The starting design was an antibody Fv directed against a DUF4440 domain-containing protein from Bacteroidota.

Target sequence: MTKTIFICLYFICILCSCNTTPDPAQIDKWKQEIVNAEHAFAKLVSEEGIHKGFTTFAADDAVLMRNNQFIAGKSAIDTLYNGTNATNLQWAPDFVDVSASGDLGYTYGSFTVTSVDSTGNTIENRGVFHTVWQRQADGTWKYVWD

Starting design: VH: EVQLVQSGAEVKKPGASVKVSCKASGYTFFLRIMYWVRQAPGQGLEWIGEILPGDGKANFNEKFKSRATLTVDTSTSTAYLELSSLRSEDTAVYYCARYFFSGYWGQGTLVTVSS VL: DIQMTQSPSSLSASVGDRVTITCKASQNISLLLAWFQQKPGKAPKGLIRSAAILESGVPSRFSGSGSGTDFTLTISSLQPEDFATYYCQQQRKTPWTFGQGTKVEIK

This is the structural model for those sequences.
């Protein structure tokens, strides 16, 4: 009568004591990086236009949702805005959060688009943005959804 | 409500340095860029530079780049401007501001440079 | 750098007057222009963003117009509290340059 004791199977479970609370200082650093990327994006749009800004900050697999359609991929985004005369698109974030691992974060806030109509009157359109940011292998942030 | 409260007036000699503080309240400090502007007596407004909260990167008007330092302390919601190698033409009121998209300004800090 | 030139440098006006201040940019800034008001001993206050959009709480007698290089601030009926110095600032490209200011004085 052989008695086999399964002592070794529980040893692995004892070693798996995980602290799932992320370091608050690291979380704050990633939030600040995303906010800085958001402002750099807005600055590039103001200086060089929507085409340059949206293609520069896009991840390769970024998706825009426009007029209830998906524009999928950096090449499609580049084509969408090619030849577009920049209008005055301005925005600032009202919120940021980031995953515990720092791989994804998101922002939301208000934007304005200002243009001049055919009669010379200035028109403002307001909206909200929601941007998902992904941390790249080089530590920079690019948008994956907008 | 958003408030920007600056440090008090300073009197300095030529060649010295000055450090002006700006304490922010009423908003999430790191979400918005802090701008620095100065105004010499009887003169117009001049942009000195700006600071991005998270990575401490500042952009400067080239006129000030060699002498100006911008820093932040996010734990106290405070921004700092340091200007070195002071000259008499640096006599001005120095403002911190959050004016892009919606505008808030500190009360100003008079810096007087005289021998 | 984008230079901003305001005209006039000063003007005298009476309560009720229509006042017009111009701002010219050395290169195209699209609609990326702001107007500020400053009273003696006070910090500047935002009036107008994006050339023509009034900031919150700014009276409707203030208006802005223009695009590209030529911009105008208008006060349709000057009030006692409007005697101040007015600045434009381009918001296209760093350095964020201001015009030299226009002082509006009581006649």

All structures and binding verdicts here were computed, and none has been checked by experiment. Numbering is sequential along each chain rather than by an antibody scheme. Binder residues are marked heavy or light, and unmarked residues belong to the target.

The Fv straddled a helix and the neighboring strands. Heavy Phe30 and Leu31 sat against Val35, while heavy Arg32 and Glu50 formed salt bridges with Asp94 and Lys43, respectively. Heavy Phe101 and light Leu32 met at Gln90. Light CDR2 lay across Thr114, Thr122 and Glu124, and light CDR3 reached the helix end at Ser46 and Glu47.

## Heavy R32K and F100Y

Heavy Arg32 touched Ala92 as well as pairing with Asp94, and heavy Phe100 only grazed Gln90. Looking at R32K with F100Y, the predicted binding verdict was favorable, and this variant became the baseline.

Heavy Lys32 kept the salt bridge and hydrogen-bonded to the Pro93 backbone. Heavy Tyr100 settled against Trp91 and Ala92 and bonded to the Ser110 backbone. Satisfying main-chain groups probably helped, though neither replacement was tested alone.

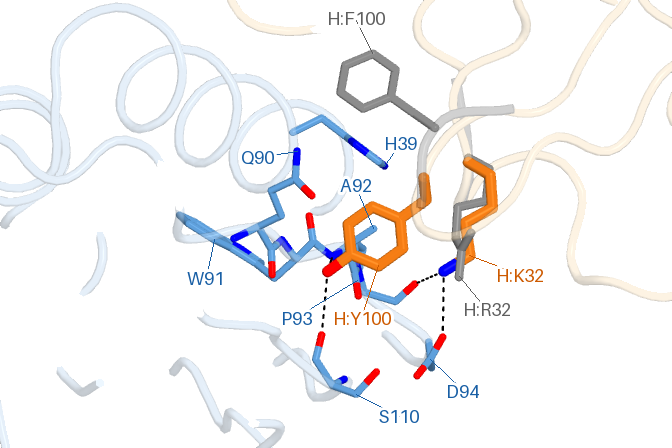
Heavy R32K and F100Y near Trp91, Pro93, Asp94 and Ser110, with old side chains gray, new ones orange and target residues blue. These views use one predicted model apiece and draw its polar contacts as dashes; the text counts only contacts that most of the models share.

## Heavy L31Q

Heavy Leu31 lay against Val35, Pro93 and Asp94, its backbone bonded to His39. The computed verdict on L31Q was greatly reduced binding, and the baseline stood.

The variant could not be placed reliably on the target. A polar amide is probably a poor substitute for leucine on this partly hydrophobic patch.

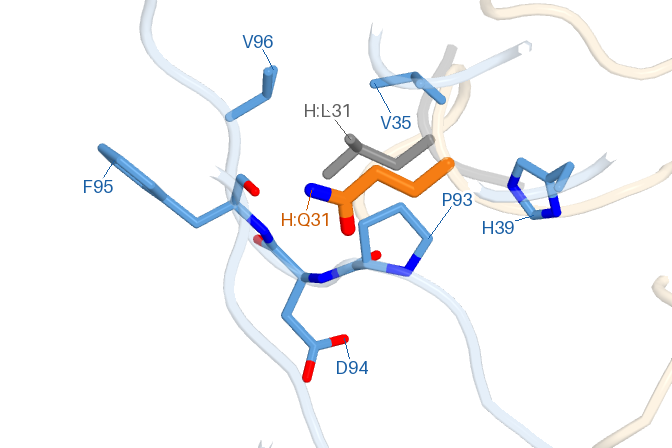
Heavy L31Q laid onto the earlier design's pose, near Val35, His39 and Pro93.

## Heavy L52N and Y100H

Heavy Leu52 rested on Asn36, and heavy Tyr100 engaged Trp91, Ala92 and Ser110. Adding L52N and Y100H was predicted to weaken binding, so neither was kept.

Heavy Asn52 hydrogen-bonded to Asn36, but heavy His100 retained only Ala92, and heavy Glu50 lost its bridge to Lys43. Those losses apparently outweighed the new bond.

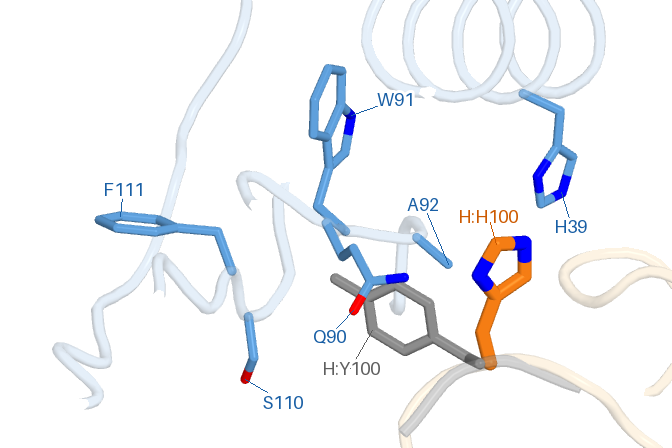
Heavy Y100H beside Trp91, Ala92 and Ser110.

## Heavy S102T and light S30N

Heavy Ser102 made no lasting contact, and light Ser30 just brushed Thr87. Modelled against the target, the variant with heavy S102T and light S30N gained affinity and became the baseline.

Heavy Thr102 still stood clear, and light Asn30 merely skimmed Asn88. The benefit may have been indirect, since the light Leu31 backbone now bonded to Asn88, and light Ser50 to Gln90.

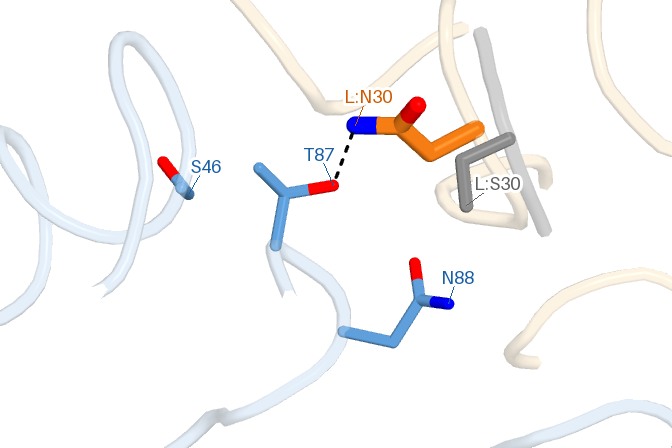
Light S30N beside Thr87 and Asn88.

## Light L32T and A52Q

Light Leu32 spanned Ser46 and Gln90, and light Ala52 touched Thr122. Once L32T and A52Q were in the sequence, predicted affinity was lower, and both were dropped.

Light Gln52 added a bond to Thr122, but light Thr32 traded its predecessor's partners for Asn88, which light Leu31 released. Threonine may be too short to bridge helix and strand.

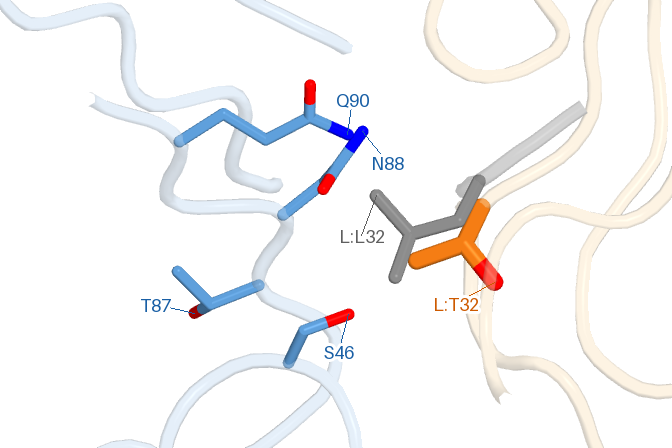
Light L32T near Ser46, Asn88 and Gln90.

## Heavy E50Y and D55G

Heavy Glu50 paired with Lys43, and heavy Asp55 hydrogen-bonded to Asn36. For E50Y with D55G, the predicted binding verdict was strongly unfavorable, leaving the baseline unchanged.

No dependable binding mode emerged. Removing two acidic anchors to the helix is a plausible cause, but their shares cannot be separated.

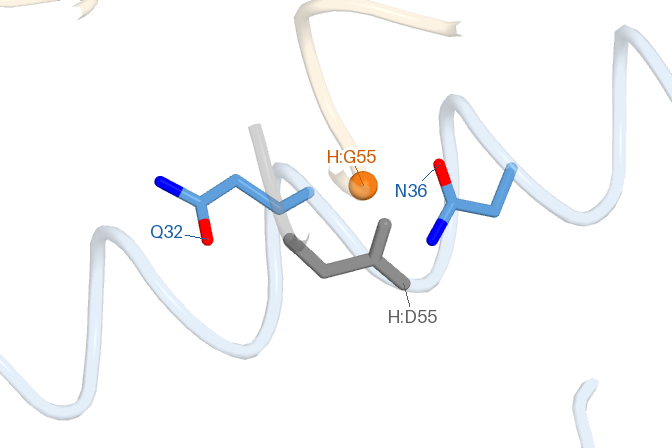
Heavy D55G laid onto the earlier design's pose, near Gln32 and Asn36.

## Light L32Y

Light Leu32 still lay against Ser46 and Gln90. The computed verdict on L32Y was improved binding, and it joined the baseline.

Light Tyr32 kept both partners, added Asn88 and hydrogen-bonded to the Leu89 backbone. As the only replacement, it earned the credit: the ring probably fills the space between helix and strand while presenting its hydroxyl to the main chain.

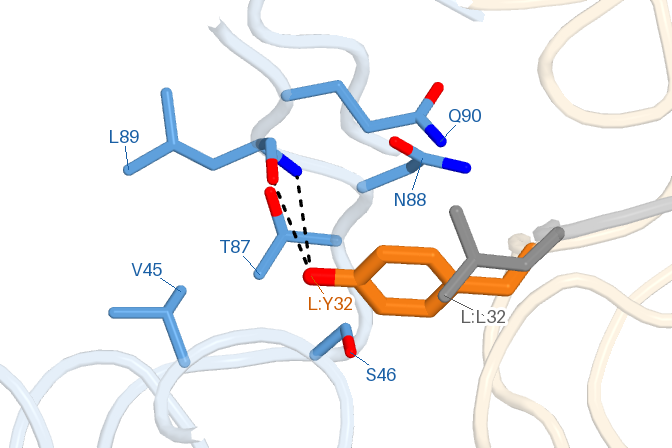
Light L32Y among Ser46, Asn88, Leu89 and Gln90.

## Heavy Y99D and light W96Y

Heavy Tyr99 scarcely reached Gln90 and Trp91, and light Trp96 had no regular partner. Adding heavy Y99D and light W96Y was predicted to tighten binding, and both were carried forward.

Light Tyr96 hydrogen-bonded to Lys43, whereas heavy Asp99 made no persistent contact. A hydroxyl can accept a bond from lysine, which may explain the gain, although an indirect effect of the aspartate remains possible.

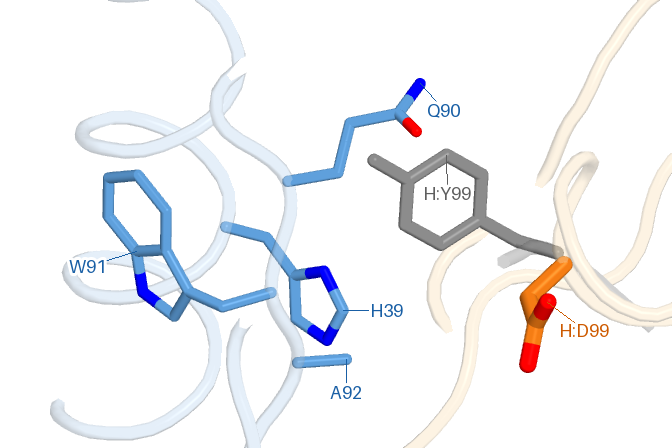
Heavy Y99D with His39, Gln90 and Trp91.

## Heavy L31N and D55P

Heavy Leu31 now covered Val35, Asp94, Phe95 and Val96, and heavy Asp55 held Asn36. Modelled against the target, the L31N and D55P variant showed a large loss in affinity and was set aside.

Its position on the target was uncertain. The outcome echoed the earlier amide at heavy 31, though proline could also have cost the Asn36 bond or distorted the loop.

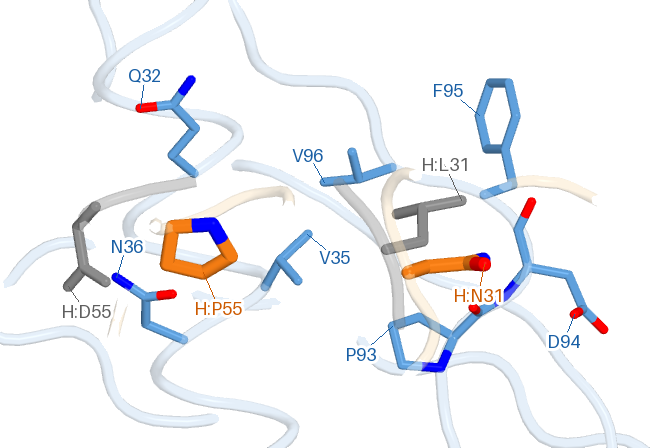
Heavy L31N and D55P laid onto the earlier design's pose, near Val35, Asn36 and Val96.

## Heavy F101L and light R49Q

Heavy Phe101 leaned on Gln90, and light Arg49, a framework residue, paired with Glu124 close to the like-charged Arg126. With heavy F101L and light R49Q in place, predicted affinity was lower, and the baseline stood.

Heavy Leu101 touched Gln90 and Trp91, but light Gln49 only grazed Thr112. The salt bridge was perhaps worth more than any relief from repulsion.

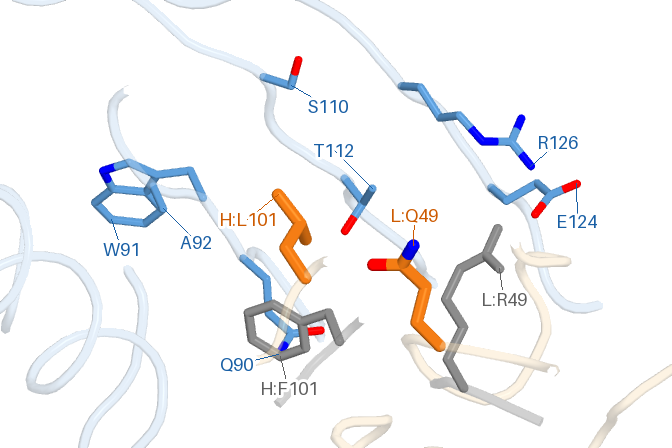
Heavy F101L and light R49Q with Gln90, Trp91, Glu124 and Arg126.

## Heavy I33A and L52Q

Heavy Ile33 and Leu52 both met His39, the leucine also covering Val35 and Asn36. Looking at I33A with L52Q, the predicted binding verdict was unfavorable, and neither was retained.

Heavy Ala33 hardly reached His39, and heavy Gln52 touched nothing else. Thinner hydrophobic cover over the helix was the likely cost.

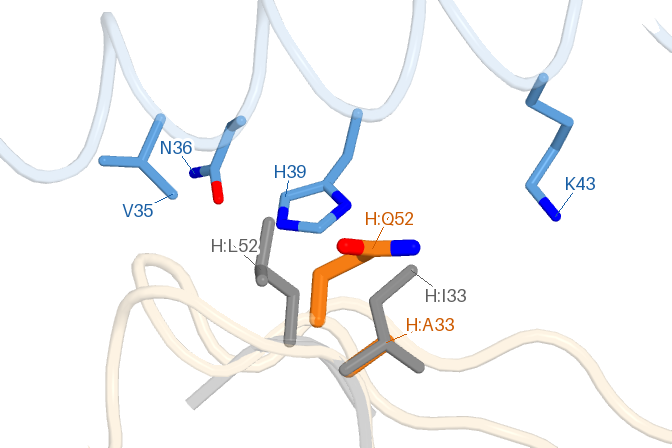
Heavy L52Q and I33A beside Val35, Asn36 and His39.

## Heavy K32R and light Y32L

Heavy Lys32 engaged Pro93 and Asp94, while light Tyr32 linked Ser46 to Asn88, Leu89 and Gln90. The computed verdict on heavy K32R with light Y32L was sharply reduced binding, so both reversions were discarded.

Heavy Arg32 preserved the lysine's bonds, but light Leu32 held only Ser46, and its neighbors lost contacts with Asn88. That points toward the missing tyrosine, which had helped on its own, without clearing the arginine.

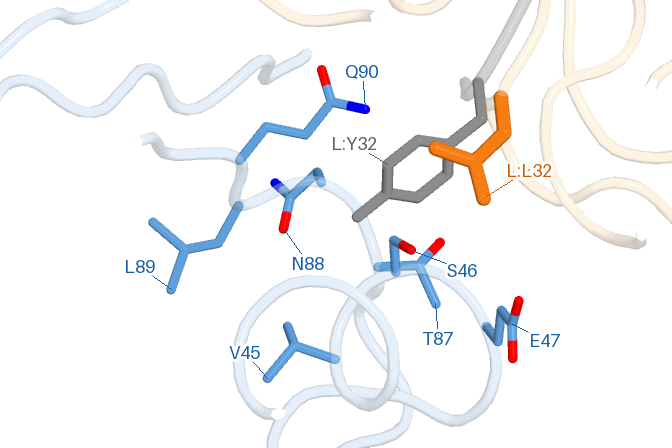
Light Y32L near Ser46, Asn88, Leu89 and Gln90.

## Heavy D55L and N59A

Heavy Asp55 bonded to Asn36, and heavy Asn59 made glancing contact with Lys43. Adding D55L and N59A was predicted to make binding much weaker, and the baseline stayed.

No trustworthy complex resulted, as with every variant lacking heavy Asp55. Its bond to Asn36 therefore looks important, although it was never replaced alone.

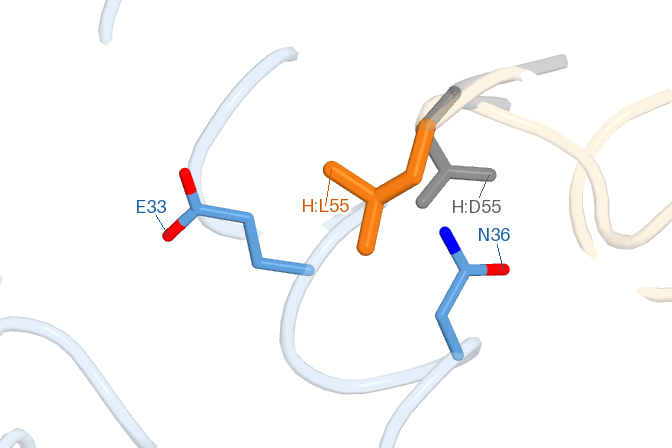
Heavy D55L near Glu33 and Asn36.

## Light Y32Q and R92Q

Light Tyr32 bridged helix and strand, and light Arg92 bonded to Ser46 and Glu47. Modelled against the target, the Y32Q and R92Q variant lost affinity and was not kept.

Light Gln32 formed hydrogen bonds with Ser46 but gave up Leu89 and Gln90. Light Gln92 kept its backbone bond to Ser46 and lost Glu47. The new polar contacts apparently did not compensate.

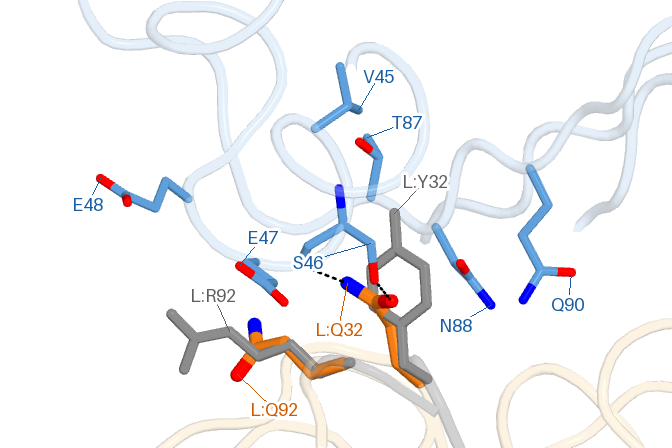
Light Y32Q and R92Q around Ser46, Glu47, Asn88 and Gln90.

## Heavy F101H and light Y32G

Heavy Phe101 and light Tyr32 shared Gln90, the tyrosine also holding Ser46, Asn88 and Leu89. Once heavy F101H and light Y32G were in, predicted affinity fell, and both were dropped.

Heavy His101 bonded to Ser110 and lay against Phe111 and Thr112, while light Gly32 just brushed Asn88. Neither engaged Gln90, and glycine probably left a gap where the ring had been.

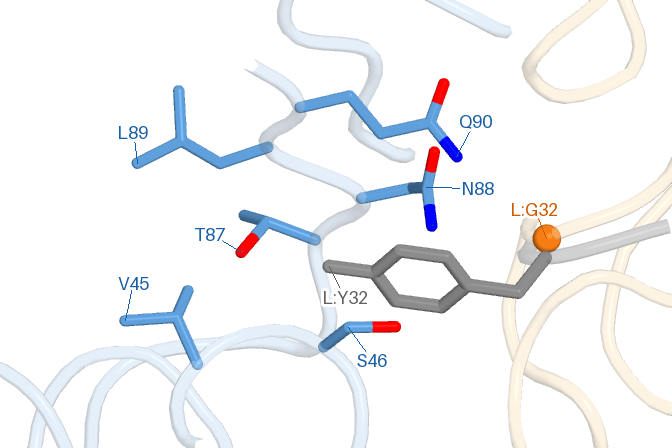
Light Y32G with Ser46, Asn88, Leu89 and Gln90.

## Light R49T and Y96W

Light Arg49 paired with Glu124, and light Tyr96 bonded to Lys43. For R49T with Y96W, the predicted binding verdict was unfavorable, and the baseline held.

Light Thr49 only skimmed Gln90, and light Trp96 found no stable partner. Losing both links to charged residues probably outweighed the new bonds made by light Ser50.

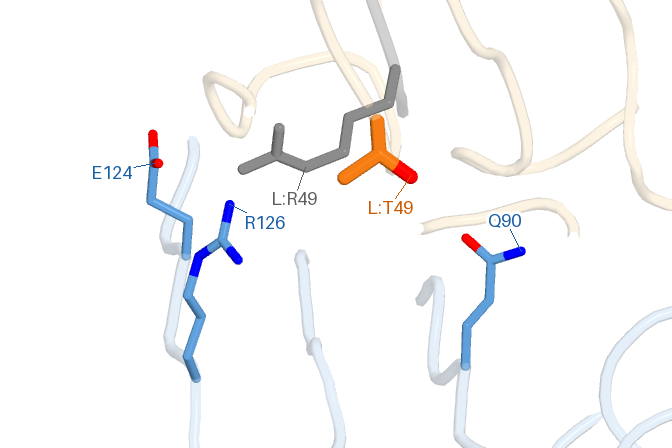
Light R49T with Gln90, Glu124 and Arg126.

## Heavy L52M and light A52Q

Heavy Leu52 covered Val35, Asn36 and His39, and light Ala52 touched Thr122. The computed verdict on heavy L52M with light A52Q was reduced binding, so neither was adopted.

Heavy Met52 made only faint contact with Asn36 and His39, while light Gln52 stayed on Thr122. Branched leucine may fit the helix better, but the glutamine appeared in both this and an earlier losing variant and could share the blame.

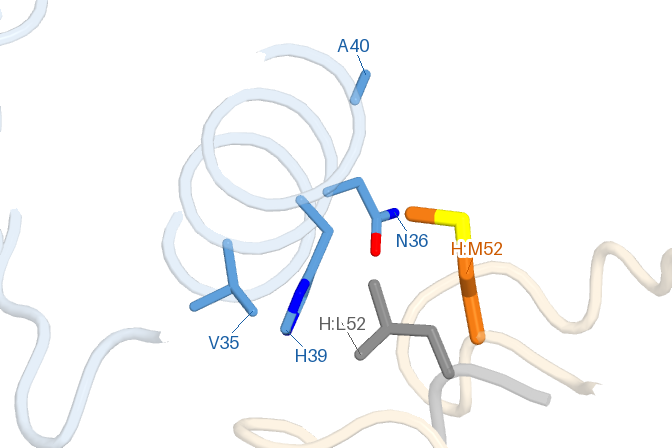
Heavy L52M beside Val35, Asn36 and His39.

## The resulting design

The best design carried heavy R32K, Y99D, F100Y and S102T with light S30N, L32Y and W96Y. It was predicted to bind far better than the start, with a confidently modelled interface.

Final design: VH: EVQLVQSGAEVKKPGASVKVSCKASGYTFFLKIMYWVRQAPGQGLEWIGEILPGDGKANFNEKFKSRATLTVDTSTSTAYLELSSLRSEDTAVYYCARDYFTGYWGQGTLVTVSS VL: DIQMTQSPSSLSASVGDRVTITCKASQNINLYLAWFQQKPGKAPKGLIRSAAILESGVPSRFSGSGSGTDFTLTISSLQPEDFATYYCQQQRKTPYTFGQGTKVEIK

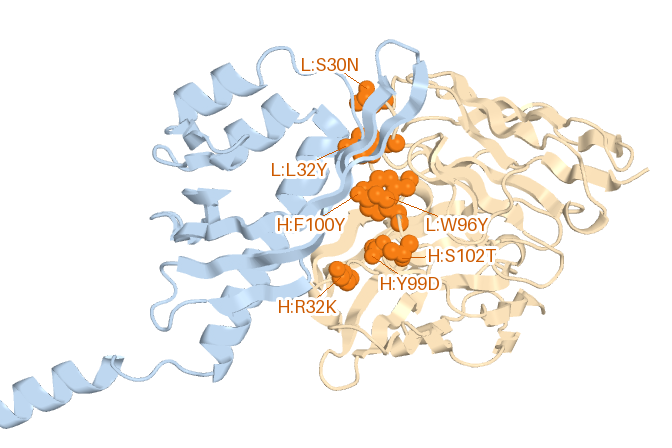
The whole final complex, with the target pale blue, the binder pale orange and side chains that differ from the start as orange spheres.

On the helix, the predictions favor branched hydrophobic side chains: leucine at heavy 31 between Val35 and Val96, and heavy Ile33 and Leu52 around His39. They also favor polar partners there, with heavy Asp55 for Asn36, heavy Glu50 and light Tyr96 for Lys43, and light Arg92 at Ser46 and Glu47.

On the strands, they favor heavy Lys32 and light Arg49 opposite Asp94 and Glu124, aromatic rings at heavy 100 and 101, and tyrosine at light 32 to reach the Leu89 backbone. The evidence is cleanest for heavy Leu31 and light Tyr32, since the other preferences rest on paired replacements. The predictions argue against amides at heavy 31, smaller side chains at light 32, removing heavy Asp55, and giving up established salt bridges.